User: The target is a helix-turn-helix domain-containing protein from Streptomyces.

Target sequence: MLRDDPEIIKKRRELGERIGDLRAAAHHTQDSLCNATGISRSQLQRIEAGEADIRYSELLAIASAVNAEVSALGIIWPPTAR

Starting nanobody: QVQLQESGGGLVQAGGSLRLSCAASGSISSIILTDWDRQAPGKQRELVATIFSNGGTDYADSVKGRFTISRDNAKNTVYLQMNSLKPEDTAVYYCNAAVLLSGEPIKTYWGQGTQVTVSS

Modelled complex:
């Protein structure tokens, strides 16, 4: 199962930490981000702890609420430089 | 507008040390978080270390205890201190950062990379 893959677990933890950092940098508590995105408090806590697979809709809502491009979450590396 | 410039790479013997710098320039309000990544020839790019806006840090298992990431906010510079270097640390090291520019969304910027070569 993808859920149990150690590399996927590592990536979820990396993403969750970055989300929490961007949330704090945007001056959001978890409660205020939940209010802005519609994500439940328990789901946001699991996302930031790397314990949930984030849905794409959740990712987009978080990026919008913190006024960041999705690339700031470290999901996409650029193509190799020319 | 924003430029990230890595420096401090070079050739070093196994067991040696290097300190990489990632200096950010341009009209920057703040750096939110910074990653150091590396890519060895023929291998996938991997995350090495991260420093977050609150000063928290995280490291790849392969470098824990040997590498230290730090930040000088006055200089908009992030450092990677690499101790006890091994030949398997040979790679091009890249910095990338989530950066806040006044009036714009937070965006990620990437440097061009600096070569680190560790000889046995």
């Amino acid at each position: 199962m993808l859920r149990d893959d150690p590399e996927i677990i590592k990536k979820r933890r990396e993403l969750g930490e970055r989300i929490g950092d961007l949330r704090a940098a945007a001056h959001h508590t978890q409660d205020s981000l939940c209010n802005a995105t519609g994500i439940s408090r328990s789901q946001l806590q699991r996302i930031e702890a790397g314990e949930a697979d984030i849905r794409y809709s959740e990712l987009l809502a978080i990026a919008s609420a913190v006024n960041a491009e999705v690339s700031a979450l470290g999901i996409i590396w650029p193509p190799t430089a020319r | 507008q924003v430029q990230l410039q890595e420096s401090g790479g070079g050739l070093v013997q196994a067991g040696g040390s290097l300190r990489l710098s990632c200096a950010a320039s341009g009209s920057i309000s703040s750096i939110i978080l910074t990653d150091w990544d590396r890519q060895a020839p023929g291998k996938q790019r991997e995350l090495v270390a991260t420093i977050f806006s609150n000063g928290g840090t995280d490291y790849a298992d392969s470098v824990k205890g040997r590498f230290t990431i730090s930040r000088d906010n006055a200089k908009n510079t992030v450092y990677l201190q690499m101790n006890s270097l091994k030949p398997e640390d040979t790679a091009v090291y890249y910095c990338n950062a989530a950066v806040l520019l006044s009036g714009e969304p937070i965006k990620t910027y990437w440097g061009q990379g600096t070569q680190v070569t560790v000889s046995s």

Reply: All structures and binding outcomes here are computed predictions, not assay results.

User: Round 1 mutates the binder's CDR3, where Glu104 grazes target Asn67 and Lys107 rests against target Glu69. Does p.Glu104Gly with p.Lys107Arg help or hurt?

Reply: It is predicted to hurt. No reliable pose emerges to explain why, and the starting design remains the parent.

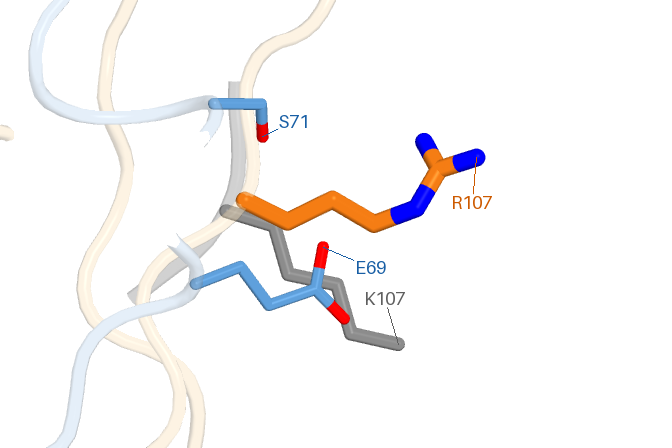
p.Lys107Arg overlaid on the parent's pose, with the old side chain gray, the new orange, and target Glu69 and Ser71 blue. These views use one predicted model apiece and draw its polar contacts as dashes; the text goes by what most predictions agree on, which may be fewer bonds.

User: Does p.Lys107Arg alone, beside target Glu69, cost us any binding?

Reply: No cost; predicted binding holds, and the parent stays. Arginine adds a salt bridge to Glu69 without evident benefit. The previous loss therefore probably involves Gly104.

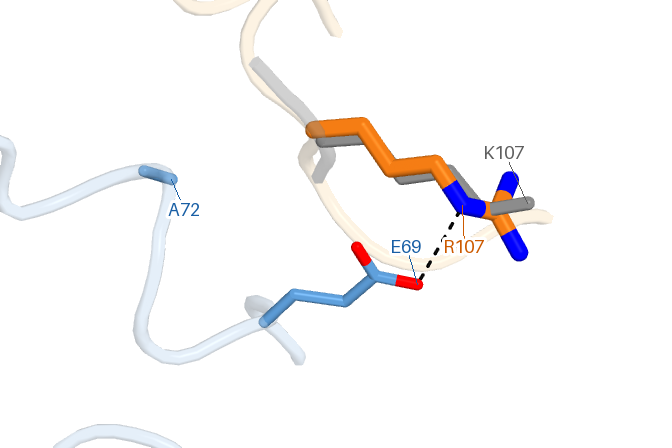
p.Lys107Arg with target Glu69 and Ala72.

User: In CDR2, Phe52 lies against target Glu17, Arg18 and Asp21, while Asp58 sits near the like-charged Glu17. Is p.Phe52Arg with p.Asp58Ser likely to harm binding?

Reply: No, the pair is predicted to be beneficial and enters the parent. Arg52 forms salt bridges with Glu17 and Asp21, and Ser58 hydrogen-bonds to Glu17. The pose shifts: the framework reaches target Lys10 and Lys11, while binder Ser53 loses its bonds to Asp21. Better charge matching probably helps, though neither mutation can be credited alone.

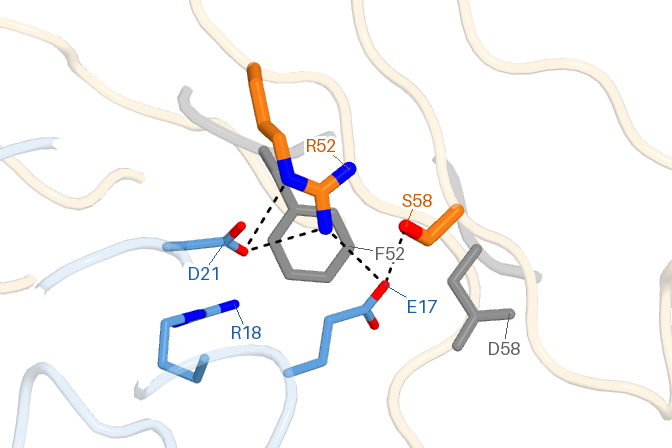
p.Phe52Arg and p.Asp58Ser with target Glu17, Arg18 and Asp21.

User: CDR3's Thr108 now only brushes target Ser71 and Ala72. What would you expect p.Thr108Gly to do to binding strength?

Reply: I expect it to strengthen binding, and it is carried forward. Glycine's backbone hydrogen-bonds to Ser71. Binder Asn96 gains a hydrogen bond to target Arg18, as does binder Trp110 to the backbone of target Ile76. Removing the side chain may let this stretch settle closer.

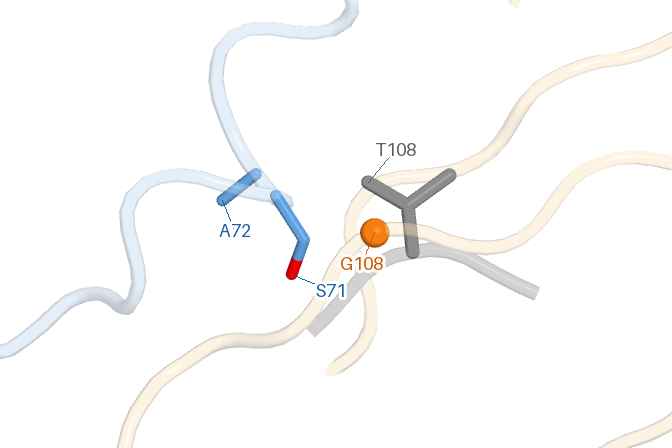
p.Thr108Gly with target Ser71 and Ala72.

User: CDR1's Ile32 touches target Ala25. What is the net effect of p.Ile32Leu?

Reply: No net effect is predicted, so the parent stays. Leucine, similarly sized and hydrophobic, keeps that contact.

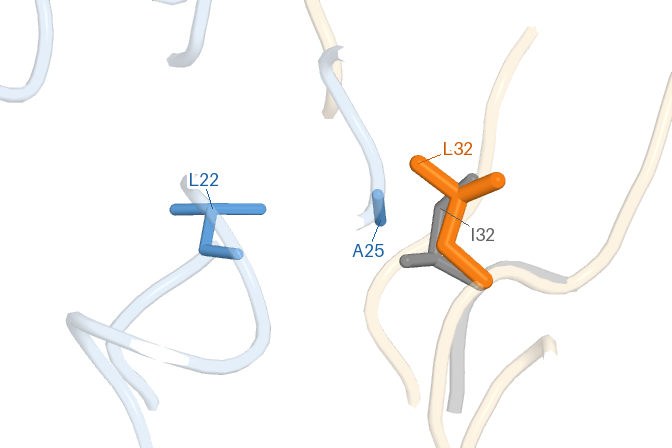
p.Ile32Leu with target Leu22 and Ala25.

User: Binder Lys107 still leans on target Glu69. Does p.Lys107Arg strengthen or weaken this parent's complex?

Reply: It does neither in the prediction and is left out. The salt bridge appears again, perhaps adding little because lysine already supplies positive charge.

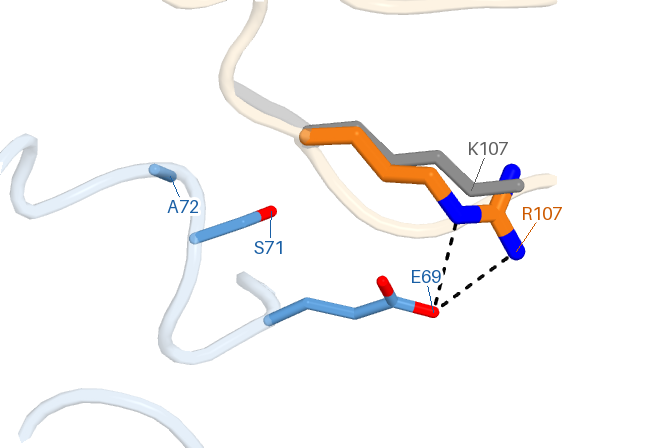
p.Lys107Arg with target Glu69, Ser71 and Ala72.

User: Does combining p.Ile32Leu and p.Lys107Arg, at the contacts with target Ala25 and Glu69, help or hurt?

Reply: Neither, as modelled, and the parent is unchanged. Leu32 meets Ala25 and Arg107 pairs with Glu69; both substitutions seem too conservative to matter.

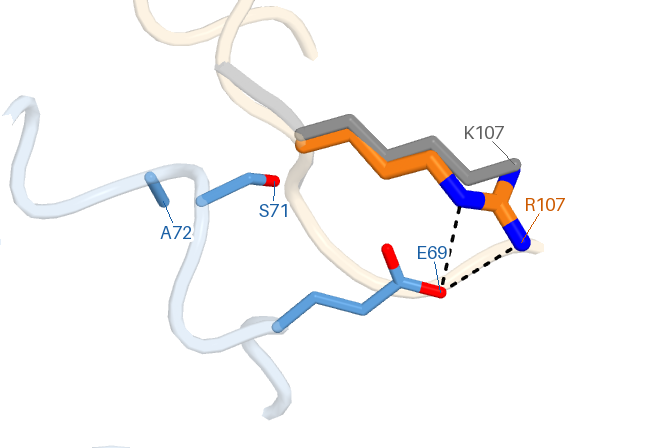
The double mutant's p.Lys107Arg with target Glu69, Ser71 and Ala72.

User: Round 8 returns to binder Glu104, grazing target Asn67, and Lys107, against target Glu69. Does p.Glu104Gly with p.Lys107Arg cost this parent anything?

Reply: No, it gains predicted binding, and both mutations are kept. Arg107 makes its salt bridge, while Gly104 still hardly reaches Asn67. Since Arg107 alone is neutral, glycine seems to make the difference, at least in its company. The contacts don't explain how, but compare round 1: the same pair can fare differently in different parents.

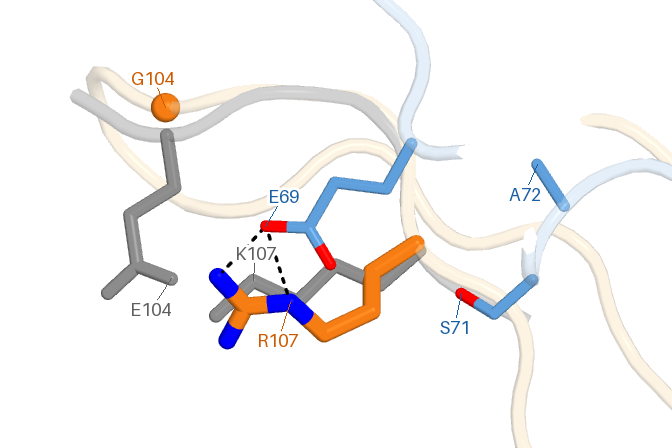
p.Lys107Arg and p.Glu104Gly with target Glu69, Ser71 and Ala72.

User: CDR1's Leu33 contacts target Arg18 and Asp21, and CDR3's Asn96 hydrogen-bonds to Arg18. Is p.Leu33Ile with p.Asn96Leu likely to be harmful?

Reply: Yes, harm is predicted, so the parent stands. Ile33 keeps those contacts and adds target Leu22, but Leu96 has no stable partner, and the framework loses hydrogen bonds to target Lys11 and Ile76. Depriving Arg18 of a polar neighbour is a plausible cause, though not isolated here.

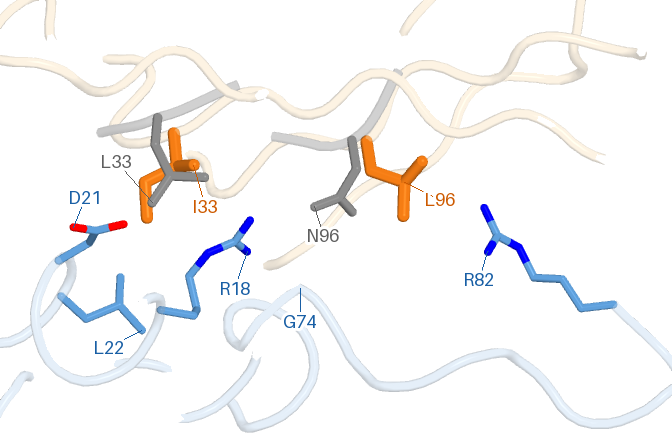
p.Leu33Ile and p.Asn96Leu with target Arg18, Asp21 and Leu22.

User: Binder Arg52 bridges target Glu17 and Asp21, and Gly108 bonds to target Ser71. What would you expect from p.Arg52Phe with p.Gly108Gln?

Reply: Much weaker predicted binding, so neither is kept. With no dependable pose, I can only suspect lost charge pairing at 52 and crowding at 108.

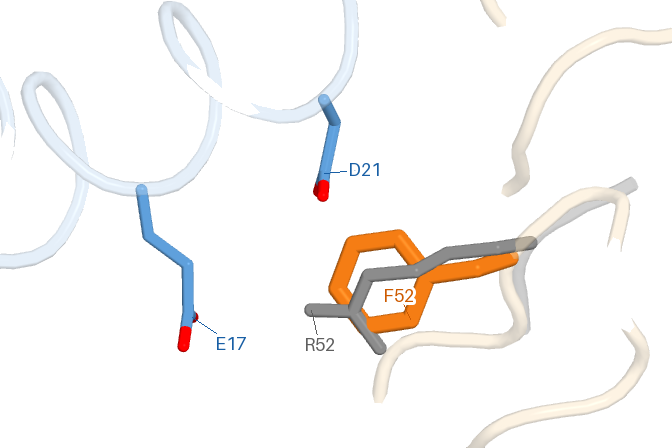
p.Arg52Phe overlaid on the parent's pose, with target Glu17 and Asp21.

User: What is the net effect of p.Gly108Leu, at that backbone bond to target Ser71?

Reply: A net loss in predicted binding; glycine stays. Leucine rests on Ser71 without the hydrogen bond, and the bonds from binder Asn96 and Trp110 disappear. A side chain here probably props the surfaces apart.

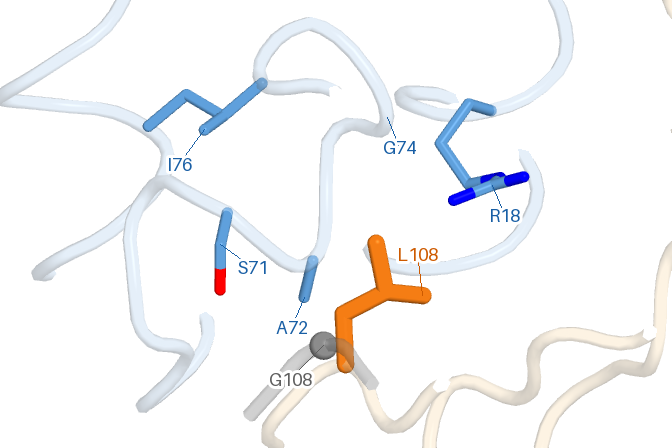
p.Gly108Leu with target Arg18, Ser71 and Ile76.

User: CDR3's Ile106 nestles among target Leu22, Ala68 and Ala72, pairing backbones with target Asn67 and Glu69. Binder Arg52 holds target Glu17 and Asp21. Does p.Arg52Tyr with p.Ile106Asn strengthen or weaken the complex?

Reply: It is predicted to weaken it greatly, and the parent stays. No trustworthy pose results. Giving up both a positive charge and a hydrophobic anchor may be responsible.

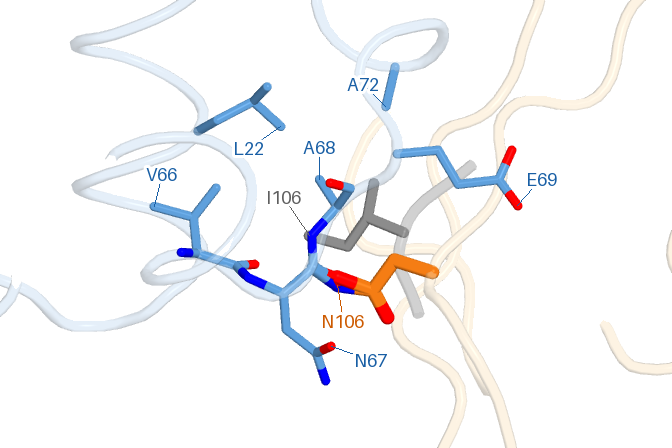
p.Ile106Asn with target Leu22, Ala68 and Ala72.

User: Binder Ile32 touches target Ala25, and Gly108 bonds to target Ser71. Does p.Ile32Val with p.Gly108Leu help or hurt?

Reply: It hurts predicted binding and is dropped. Valine still reaches Ala25, but the bond to Ser71 goes, as does binder Asn96's to target Arg18. Given round 11, Leu108 could account for the loss.

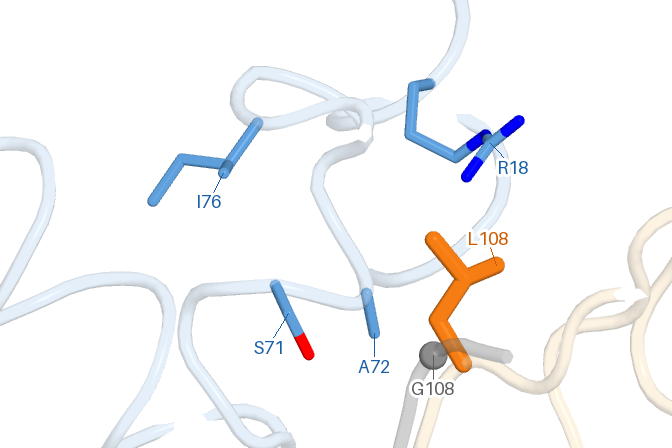
p.Gly108Leu with target Arg18, Ser71 and Ala72.

User: Binder Ser58 now just skims target Glu17, and CDR3's Pro105 lies against target Asn67 and Glu69. Does p.Ser58Glu with p.Pro105Leu cost us anything?

Reply: Yes, predicted binding drops, so the parent remains. Leu105 keeps proline's partners, but binder Ile106 slips off target Leu22 and Ala72, and Glu58 puts negative charge beside Glu17. Repulsion, an altered loop shape or both could be responsible.

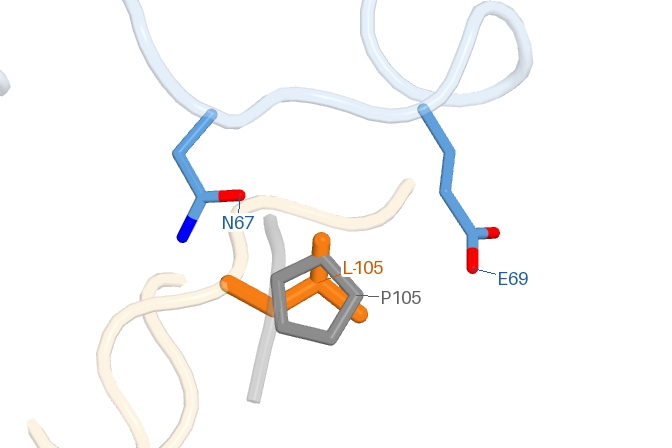
p.Pro105Leu with target Asn67 and Glu69.

User: Is p.Ile106Tyr likely to be harmful, where isoleucine meets target Leu22, Ala68 and Ala72?

Reply: Yes, it is predicted to be very harmful, and isoleucine stays. Tyrosine keeps the backbone pairing and adds a hydrogen bond to target Ala25's backbone, but leaves Ala72. The contacts alone don't explain so large a loss; the bulky ring may fit this hydrophobic patch poorly.

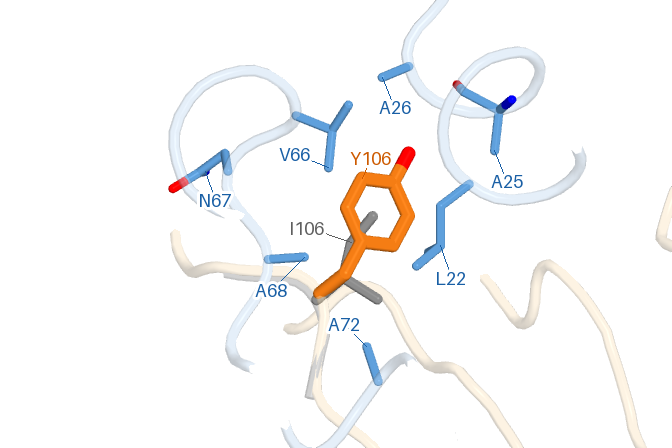
p.Ile106Tyr with target Leu22, Ala25, Ala68 and Ala72.

User: Binder Arg52 pairs with target Glu17 and Asp21, while Ser58 brushes Glu17. What would you expect p.Arg52Leu with p.Ser58Asn to do?

Reply: I expect weaker binding, and neither is adopted. Leu52 touches Asp21 and Asn58 hydrogen-bonds to Glu17, which apparently cannot replace the salt bridges.

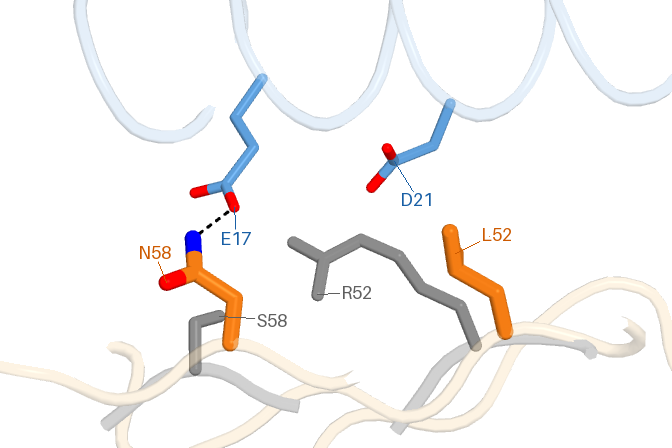
p.Arg52Leu and p.Ser58Asn with target Glu17 and Asp21.

User: What is the net effect of p.Arg52Ser alone, at those same salt bridges?

Reply: A net loss in computed binding, so arginine stays. Serine scarcely reaches target Asp21 and forms no salt bridge. This single mutation suggests that arginine's reach and charge matter in themselves.

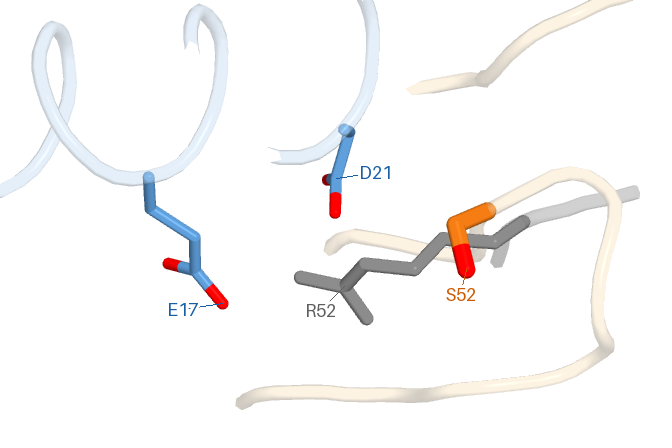
p.Arg52Ser with target Glu17 and Asp21.

User: Which design is best overall?

Reply: The parent from round 8, carrying p.Phe52Arg, p.Asp58Ser, p.Glu104Gly, p.Lys107Arg and p.Thr108Gly. It is predicted to bind far better than the start, with a confidently modelled interface.

Its sequence: QVQLQESGGGLVQAGGSLRLSCAASGSISSIILTDWDRQAPGKQRELVATIRSNGGTSYADSVKGRFTISRDNAKNTVYLQMNSLKPEDTAVYYCNAAVLLSGGPIRGYWGQGTQVTVSS

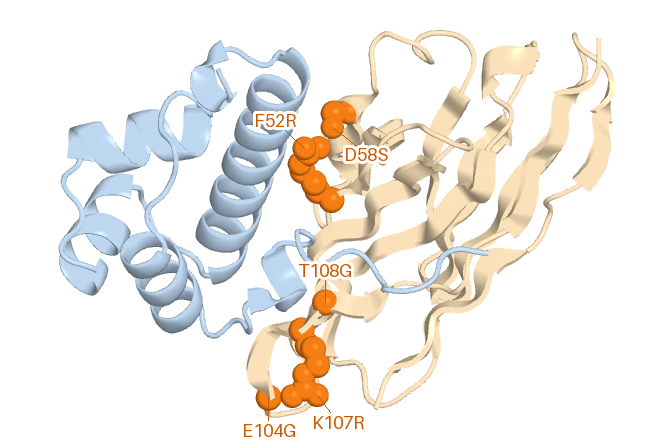
The final complex, target pale blue and binder pale orange, with side chains that differ from the start as orange spheres.

User: What does this target want from a binder?

Reply: The predictions favor a long, positive Arg52 facing target Glu17 and Asp21, with a small neutral residue at binder position 58. Target Arg18 is met by the binder's acidic Asp35 and polar Asn96.

In CDR3, they favor aliphatic Ile106 against target Leu22, Ala68 and Ala72, its backbone paired with target Asn67 and Glu69, and glycine at 108 beside target Ser71. Framework residues, including Tyr94 and Trp110, gather around target Trp77. Binder positions 32 and 107 tolerate conservative swaps, while Gly104 with Arg107 helps only in the improved parent.

They argue against removing the charge at 52, placing tyrosine at 106 or adding bulk at 108. An acid at 58 and leucine at 96 also look unfavorable, though that evidence comes only from paired mutations.